Varying a nanobody against a BrnT family toxin

The surface this nanobody covers runs from a helix through a short loop and onto neighbouring strands, mixing nonpolar side chains with acidic ones. It belongs to a BrnT family toxin from Gammaproteobacteria. All structures and outcomes here are model predictions, and none comes from an experiment.

Target sequence: MPISYDENKRLANIEKHGIDFIGSQVIFDNPMITQVDGRVYYGEERLQSYGILGNRVVFMVWTDREKPHIISIRPTDKQETAKFIKAIYG

Starting nanobody: EVQLVESGGGLVQPGGSLTLSCAASGFTFLSSIDAWYRQAPGKKRELVAAIRVSGRREYMDSVKGRFTISRDNAKNSVYLQMNSLRAEDTAVYYCARALRMGGPYDSWGQGTLVTVSS

Residues are numbered sequentially along each chain, not by an antibody scheme, and the binder's three recognition loops are called CDR1, CDR2 and CDR3. Each design makes one change to the template, meaning the best design so far, and is compared with it.

The first change is Arg56Gln in CDR2, where the arginine rests against Asp64 on a target strand. Computed binding goes down sharply. The model cannot place this variant reliably, so its contacts are unknown. Glutamine is shorter and neutral, and probably suits this acidic spot less well than arginine's broad, positively charged tip.

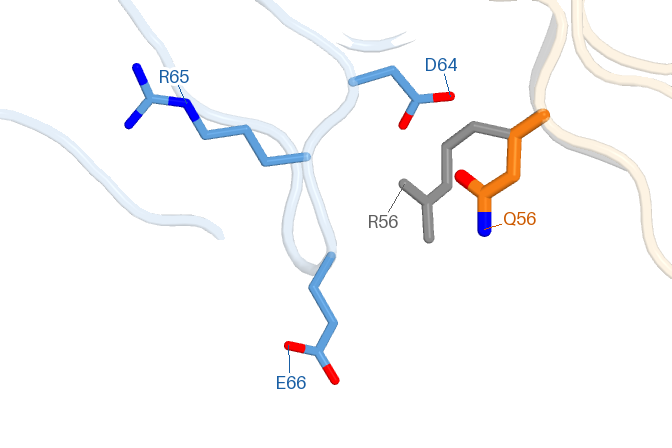
Arg56Gln laid onto the template's pose, with the old side chain gray, the new one orange, and target Asp64, Arg65 and Glu66 blue. These views use one predicted model apiece and draw its polar contacts as dashes; the text follows the consensus of the predictions, so the two can differ.

In CDR3, Arg100Tyr replaces an arginine that hydrogen-bonds to the backbone of target Asp29 and lies along target Asp29, Asn30 and Pro31. The design ranks worse. No dependable pose emerges, but a rigid ring may be unable to follow this stretch as the flexible arginine does.

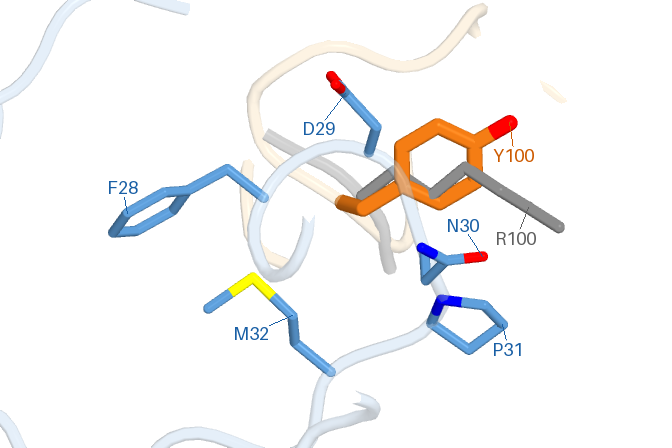
Arg100Tyr beside the target stretch from Phe28 to Met32.

Arg52Asn alters the CDR2 residue that forms a salt bridge with target Asp64. It is predicted to diminish binding greatly, and the binder's placement becomes uncertain. Asparagine has neither the charge nor the reach for that bridge, which is the likely cause.

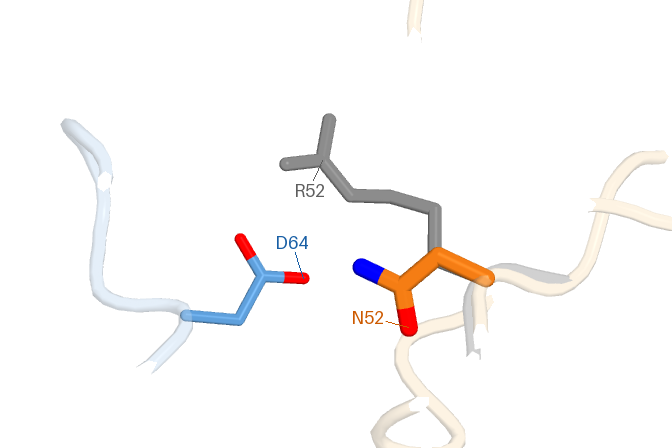
Arg52Asn laid onto the template's pose, with target Asp64.

Met101Asp changes a CDR3 residue that nestles against target Met1, Phe28 and Trp62 and shares a backbone hydrogen bond with that phenylalanine. This design ranks far lower and has no trustworthy pose. Methionine fits well against aromatic rings, whereas aspartate would presumably have to shed water there with little in return.

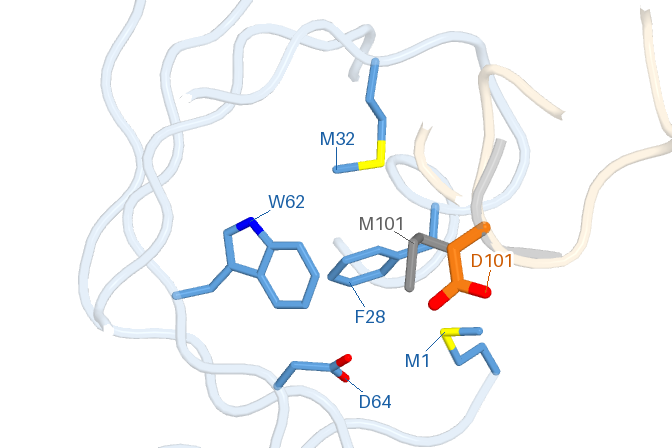
Met101Asp laid onto the template's pose, near target Met1, Phe28, Met32, Trp62 and Asp64.

Ile33Val trims a residue in the binder's CDR1 that has no consistent contact with the target. Computed binding goes up, and the design becomes the template. The valine makes no steady contact either, although binder Arg56 now also touches target Arg65. The contacts do not clearly explain the gain, which may be an indirect effect on how the loops sit.

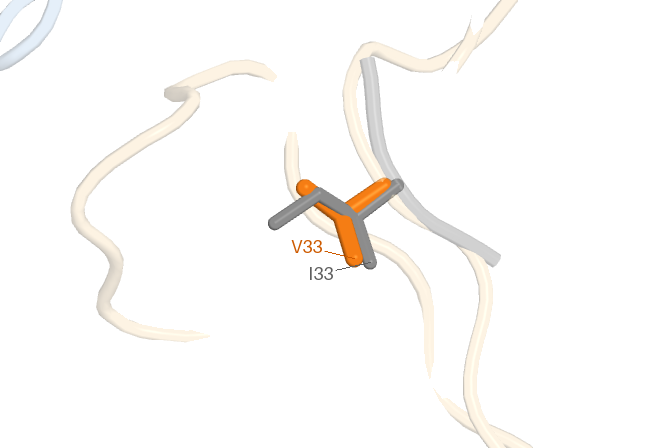
Ile33Val in the binder, with no target residue close enough to draw.

With Val33 in place, Arg100Tyr comes up again. The arginine still lines target Asp29, Asn30 and Pro31 and bonds to the aspartate's backbone. The design ranks far worse, with no reliable pose. Losses on two templates suggest that tyrosine cannot reproduce arginine's fit and hydrogen bonding here.

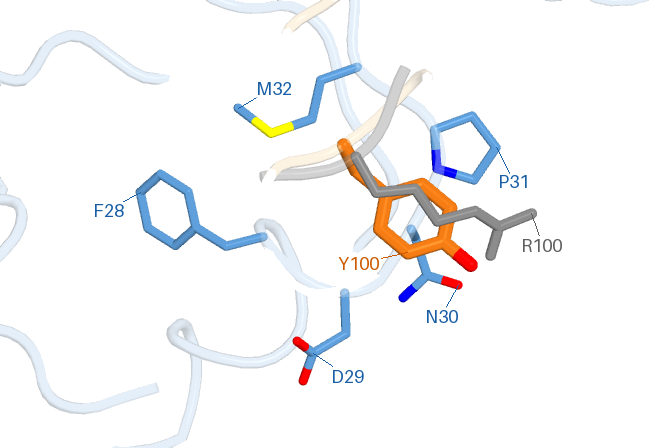
Arg100Tyr with target Phe28, Asp29, Asn30, Pro31 and Met32.

Ser54Gln lengthens a CDR2 side chain that sits against target Asp64 and hydrogen-bonds to it. A large drop in computed binding follows, and the model settles on no clear arrangement. Glutamine can also donate hydrogen bonds, so the trouble is probably its size in a space that suits a small hydroxyl.

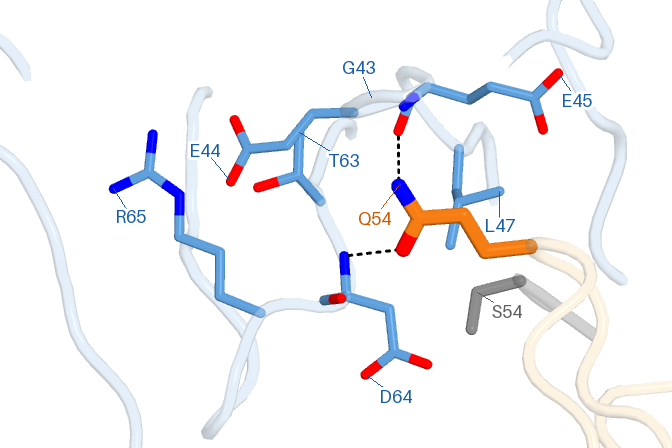
Ser54Gln among target residues including Glu44, Glu45, Leu47 and Asp64.

Gly102Trp adds a side chain in CDR3, where glycine offers only a backbone hydrogen bond to target Phe28. The change is predicted to boost binding greatly and joins Val33 in the template. Tryptophan keeps that bond and lays its rings against target Pro2, Gln25, Phe28 and Pro68. Covering this largely nonpolar patch is the likely source of the gain.

Other contacts shift as well. Binder Leu30 now meets target Pro31, and binder Ser31 bonds to the backbone of target Met32 and Thr34. Meanwhile binder Phe29, Val53 and Leu99 ease away from target Ile33, Thr34 and Pro31, respectively.

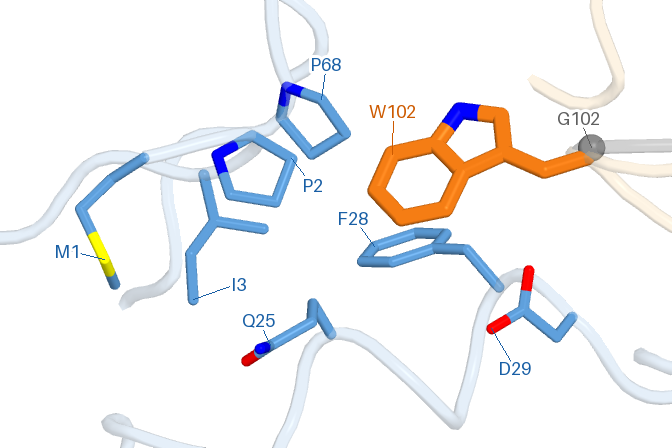
Gly102Trp with target residues including Pro2, Gln25, Phe28 and Pro68.

Leu99Val shortens a CDR3 residue that, in this template, only grazes target Pro31 and Met32. The design ranks far lower and cannot be positioned with confidence. Such light contact hardly explains so large a loss. Valine branches closer to the backbone and reaches less far, so it may disturb the loop's shape or its fit to the target.

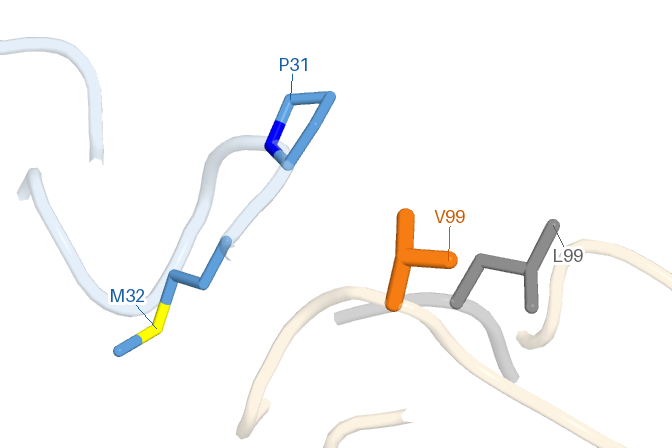
Leu99Val next to target Pro31 and Met32.

Met101Pro replaces the methionine that now leans on target Phe28 and Trp62 while bonding to the backbone of the former. Computed binding goes down steeply, leaving no credible pose. Proline lacks a backbone hydrogen to donate and constrains the loop. Like aspartate, it probably also fails to supply the long nonpolar side chain that these aromatic neighbours favor.

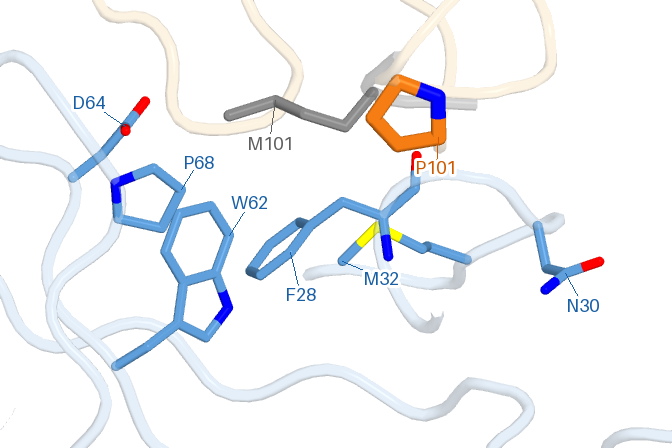
Met101Pro laid onto the template's pose, near target residues including Phe28, Met32 and Trp62.

In CDR1, Phe29Leu exchanges a ring that touches Ala87 on a target helix for a smaller nonpolar group. The design ranks higher, so the template now carries Leu29, Val33 and Trp102. The leucine reaches both Ile33 and Ala87 of the target, suggesting that it fits between them more comfortably.

Binder Val53 also returns to target Thr34, and binder Leu99 again rests on target Pro31 and forms a backbone hydrogen bond with target Met32. The contacts that binder Leu30 and Ser31 had picked up disappear, so the benefit may partly reflect this wider resettling.

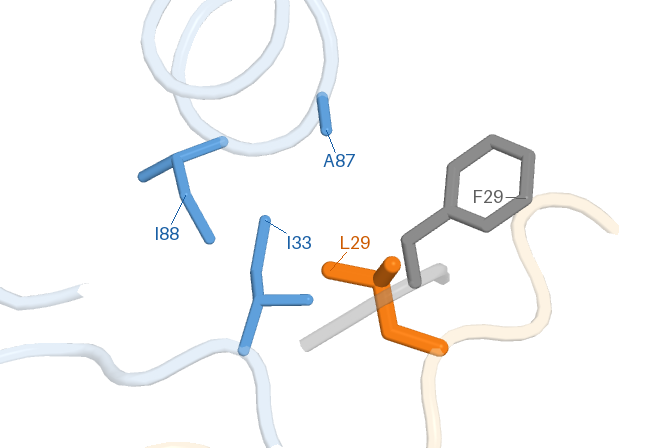
Phe29Leu with target Ile33, Ala87 and Ile88.

Trp102Gly removes the rings lying against target Pro2, Gln25, Phe28 and Pro68. The result ranks far worse. Glycine retains the backbone bond to target Phe28, but the packing is gone. Binder Arg100 gains contact with target Pro31 while losing its bond to target Asp29, and binder Met101 parts from target Met32. This supports the idea that the tryptophan side chain anchors the loop.

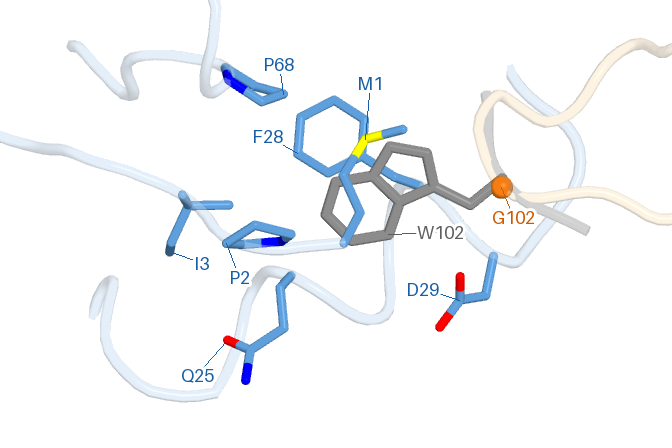
Trp102Gly with target residues including Pro2, Gln25, Phe28 and Pro68.

Leu99Glu puts an acid where leucine covers target Pro31 and pairs with the backbone of target Met32. It is predicted to diminish binding severely, and the pose is unresolved. A carboxylate is probably a poor partner for proline's nonpolar ring.

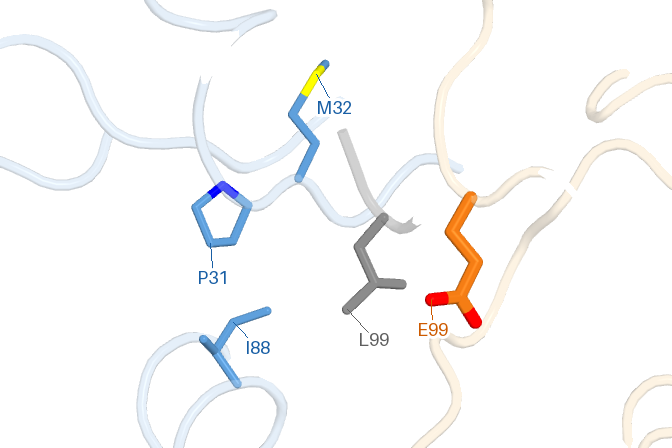
Leu99Glu near target Pro31, Met32 and Ile88.

Ser54Asp replaces the serine that touches and hydrogen-bonds to target Asp64. Computed binding goes down by a wide margin, with no dependable structure to inspect. Aspartate is larger than serine, normally cannot donate that bond, and would be expected to repel the target's acid.

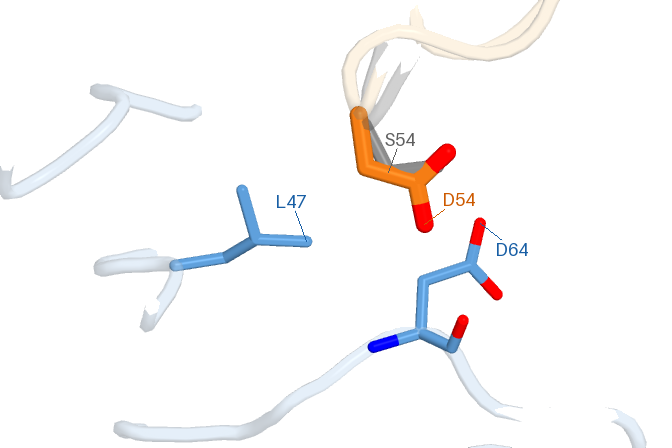
Ser54Asp laid onto the template's pose, with target Leu47 and Asp64.

Arg56Lys swaps one basic residue for another where the arginine lies against target Asp64. The design ranks far lower, and its placement is uncertain. Positive charge alone appears insufficient, which points to arginine's length or its flat guanidinium group.

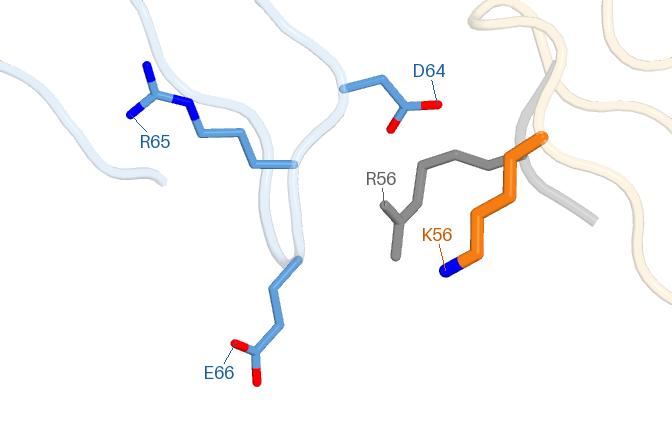
Arg56Lys beside target Asp64, Arg65 and Glu66.

Leu99Lys brings a positive charge to the position that contacts target Pro31 and the backbone of target Met32. This design ranks much worse. Lysine nevertheless keeps both interactions, while binder Ser54 gains contact with target Leu47 and binder Trp102 trades target Pro2 for Met1. These contacts do not account for the loss, though partly burying a charge may be costly here, as with glutamate.

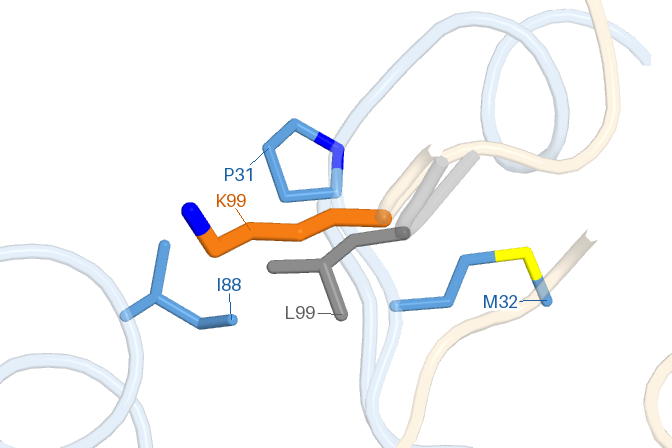
Leu99Lys near target Pro31, Met32 and Ile88.

Arg56Asn substitutes a short amide for the arginine resting on target Asp64. The change is predicted to diminish binding substantially. Asparagine makes a hydrogen bond to the backbone of target Asp64, but this apparently cannot replace arginine's combination of reach, shape and charge. A new hydrogen bond does not by itself improve a design.

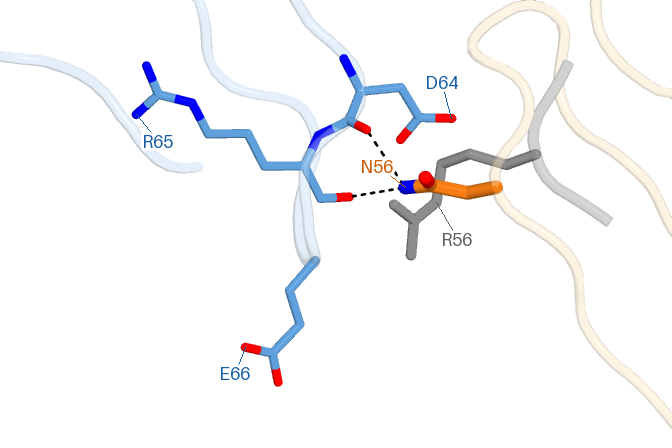
Arg56Asn beside target Asp64, Arg65 and Glu66.

The best design in the series carries Phe29Leu, Ile33Val and Gly102Trp. It ranks far better than the starting nanobody, and its interface is predicted with confidence.

Final sequence: EVQLVESGGGLVQPGGSLTLSCAASGFTLLSSVDAWYRQAPGKKRELVAAIRVSGRREYMDSVKGRFTISRDNAKNSVYLQMNSLRAEDTAVYYCARALRMWGPYDSWGQGTLVTVSS

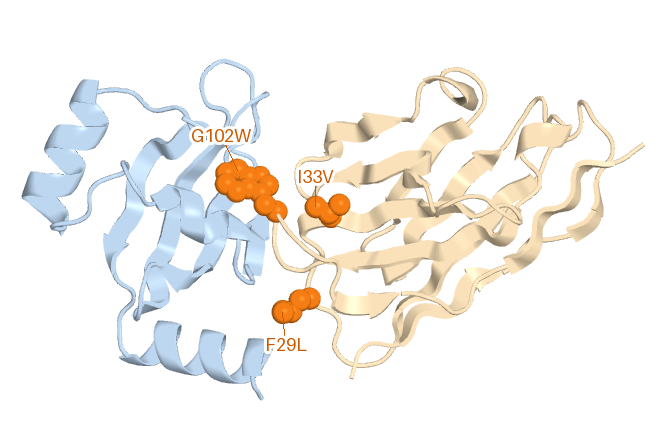
The whole final complex, with the target pale blue, the binder pale orange, and the side chains that differ from the start as orange spheres.

Against this target, the predictions favor a binder that surrounds target Asp64 with suitable CDR2 partners: arginine at 52 for the salt bridge, a small serine at 54 for the hydrogen bond, and arginine at 56, where even lysine falls short. In CDR3 they favor leucine at 99 over target Pro31, arginine at 100 along target Asp29 and Asn30, and methionine at 101 against target Phe28 and Trp62. A large aromatic side chain at 102, tryptophan here, gives the greatest predicted gain and covers the patch formed by target Pro2, Gln25, Phe28 and Pro68. In CDR1, somewhat smaller nonpolar residues rank better, with leucine at 29 meeting target Ile33 and Ala87, and valine at binder position 33 making no steady contact.

The predictions argue against replacing these arginines, enlarging or acidifying binder position 54, placing a charge or the shorter valine at 99, putting aspartate or proline at 101, and leaving 102 without a side chain.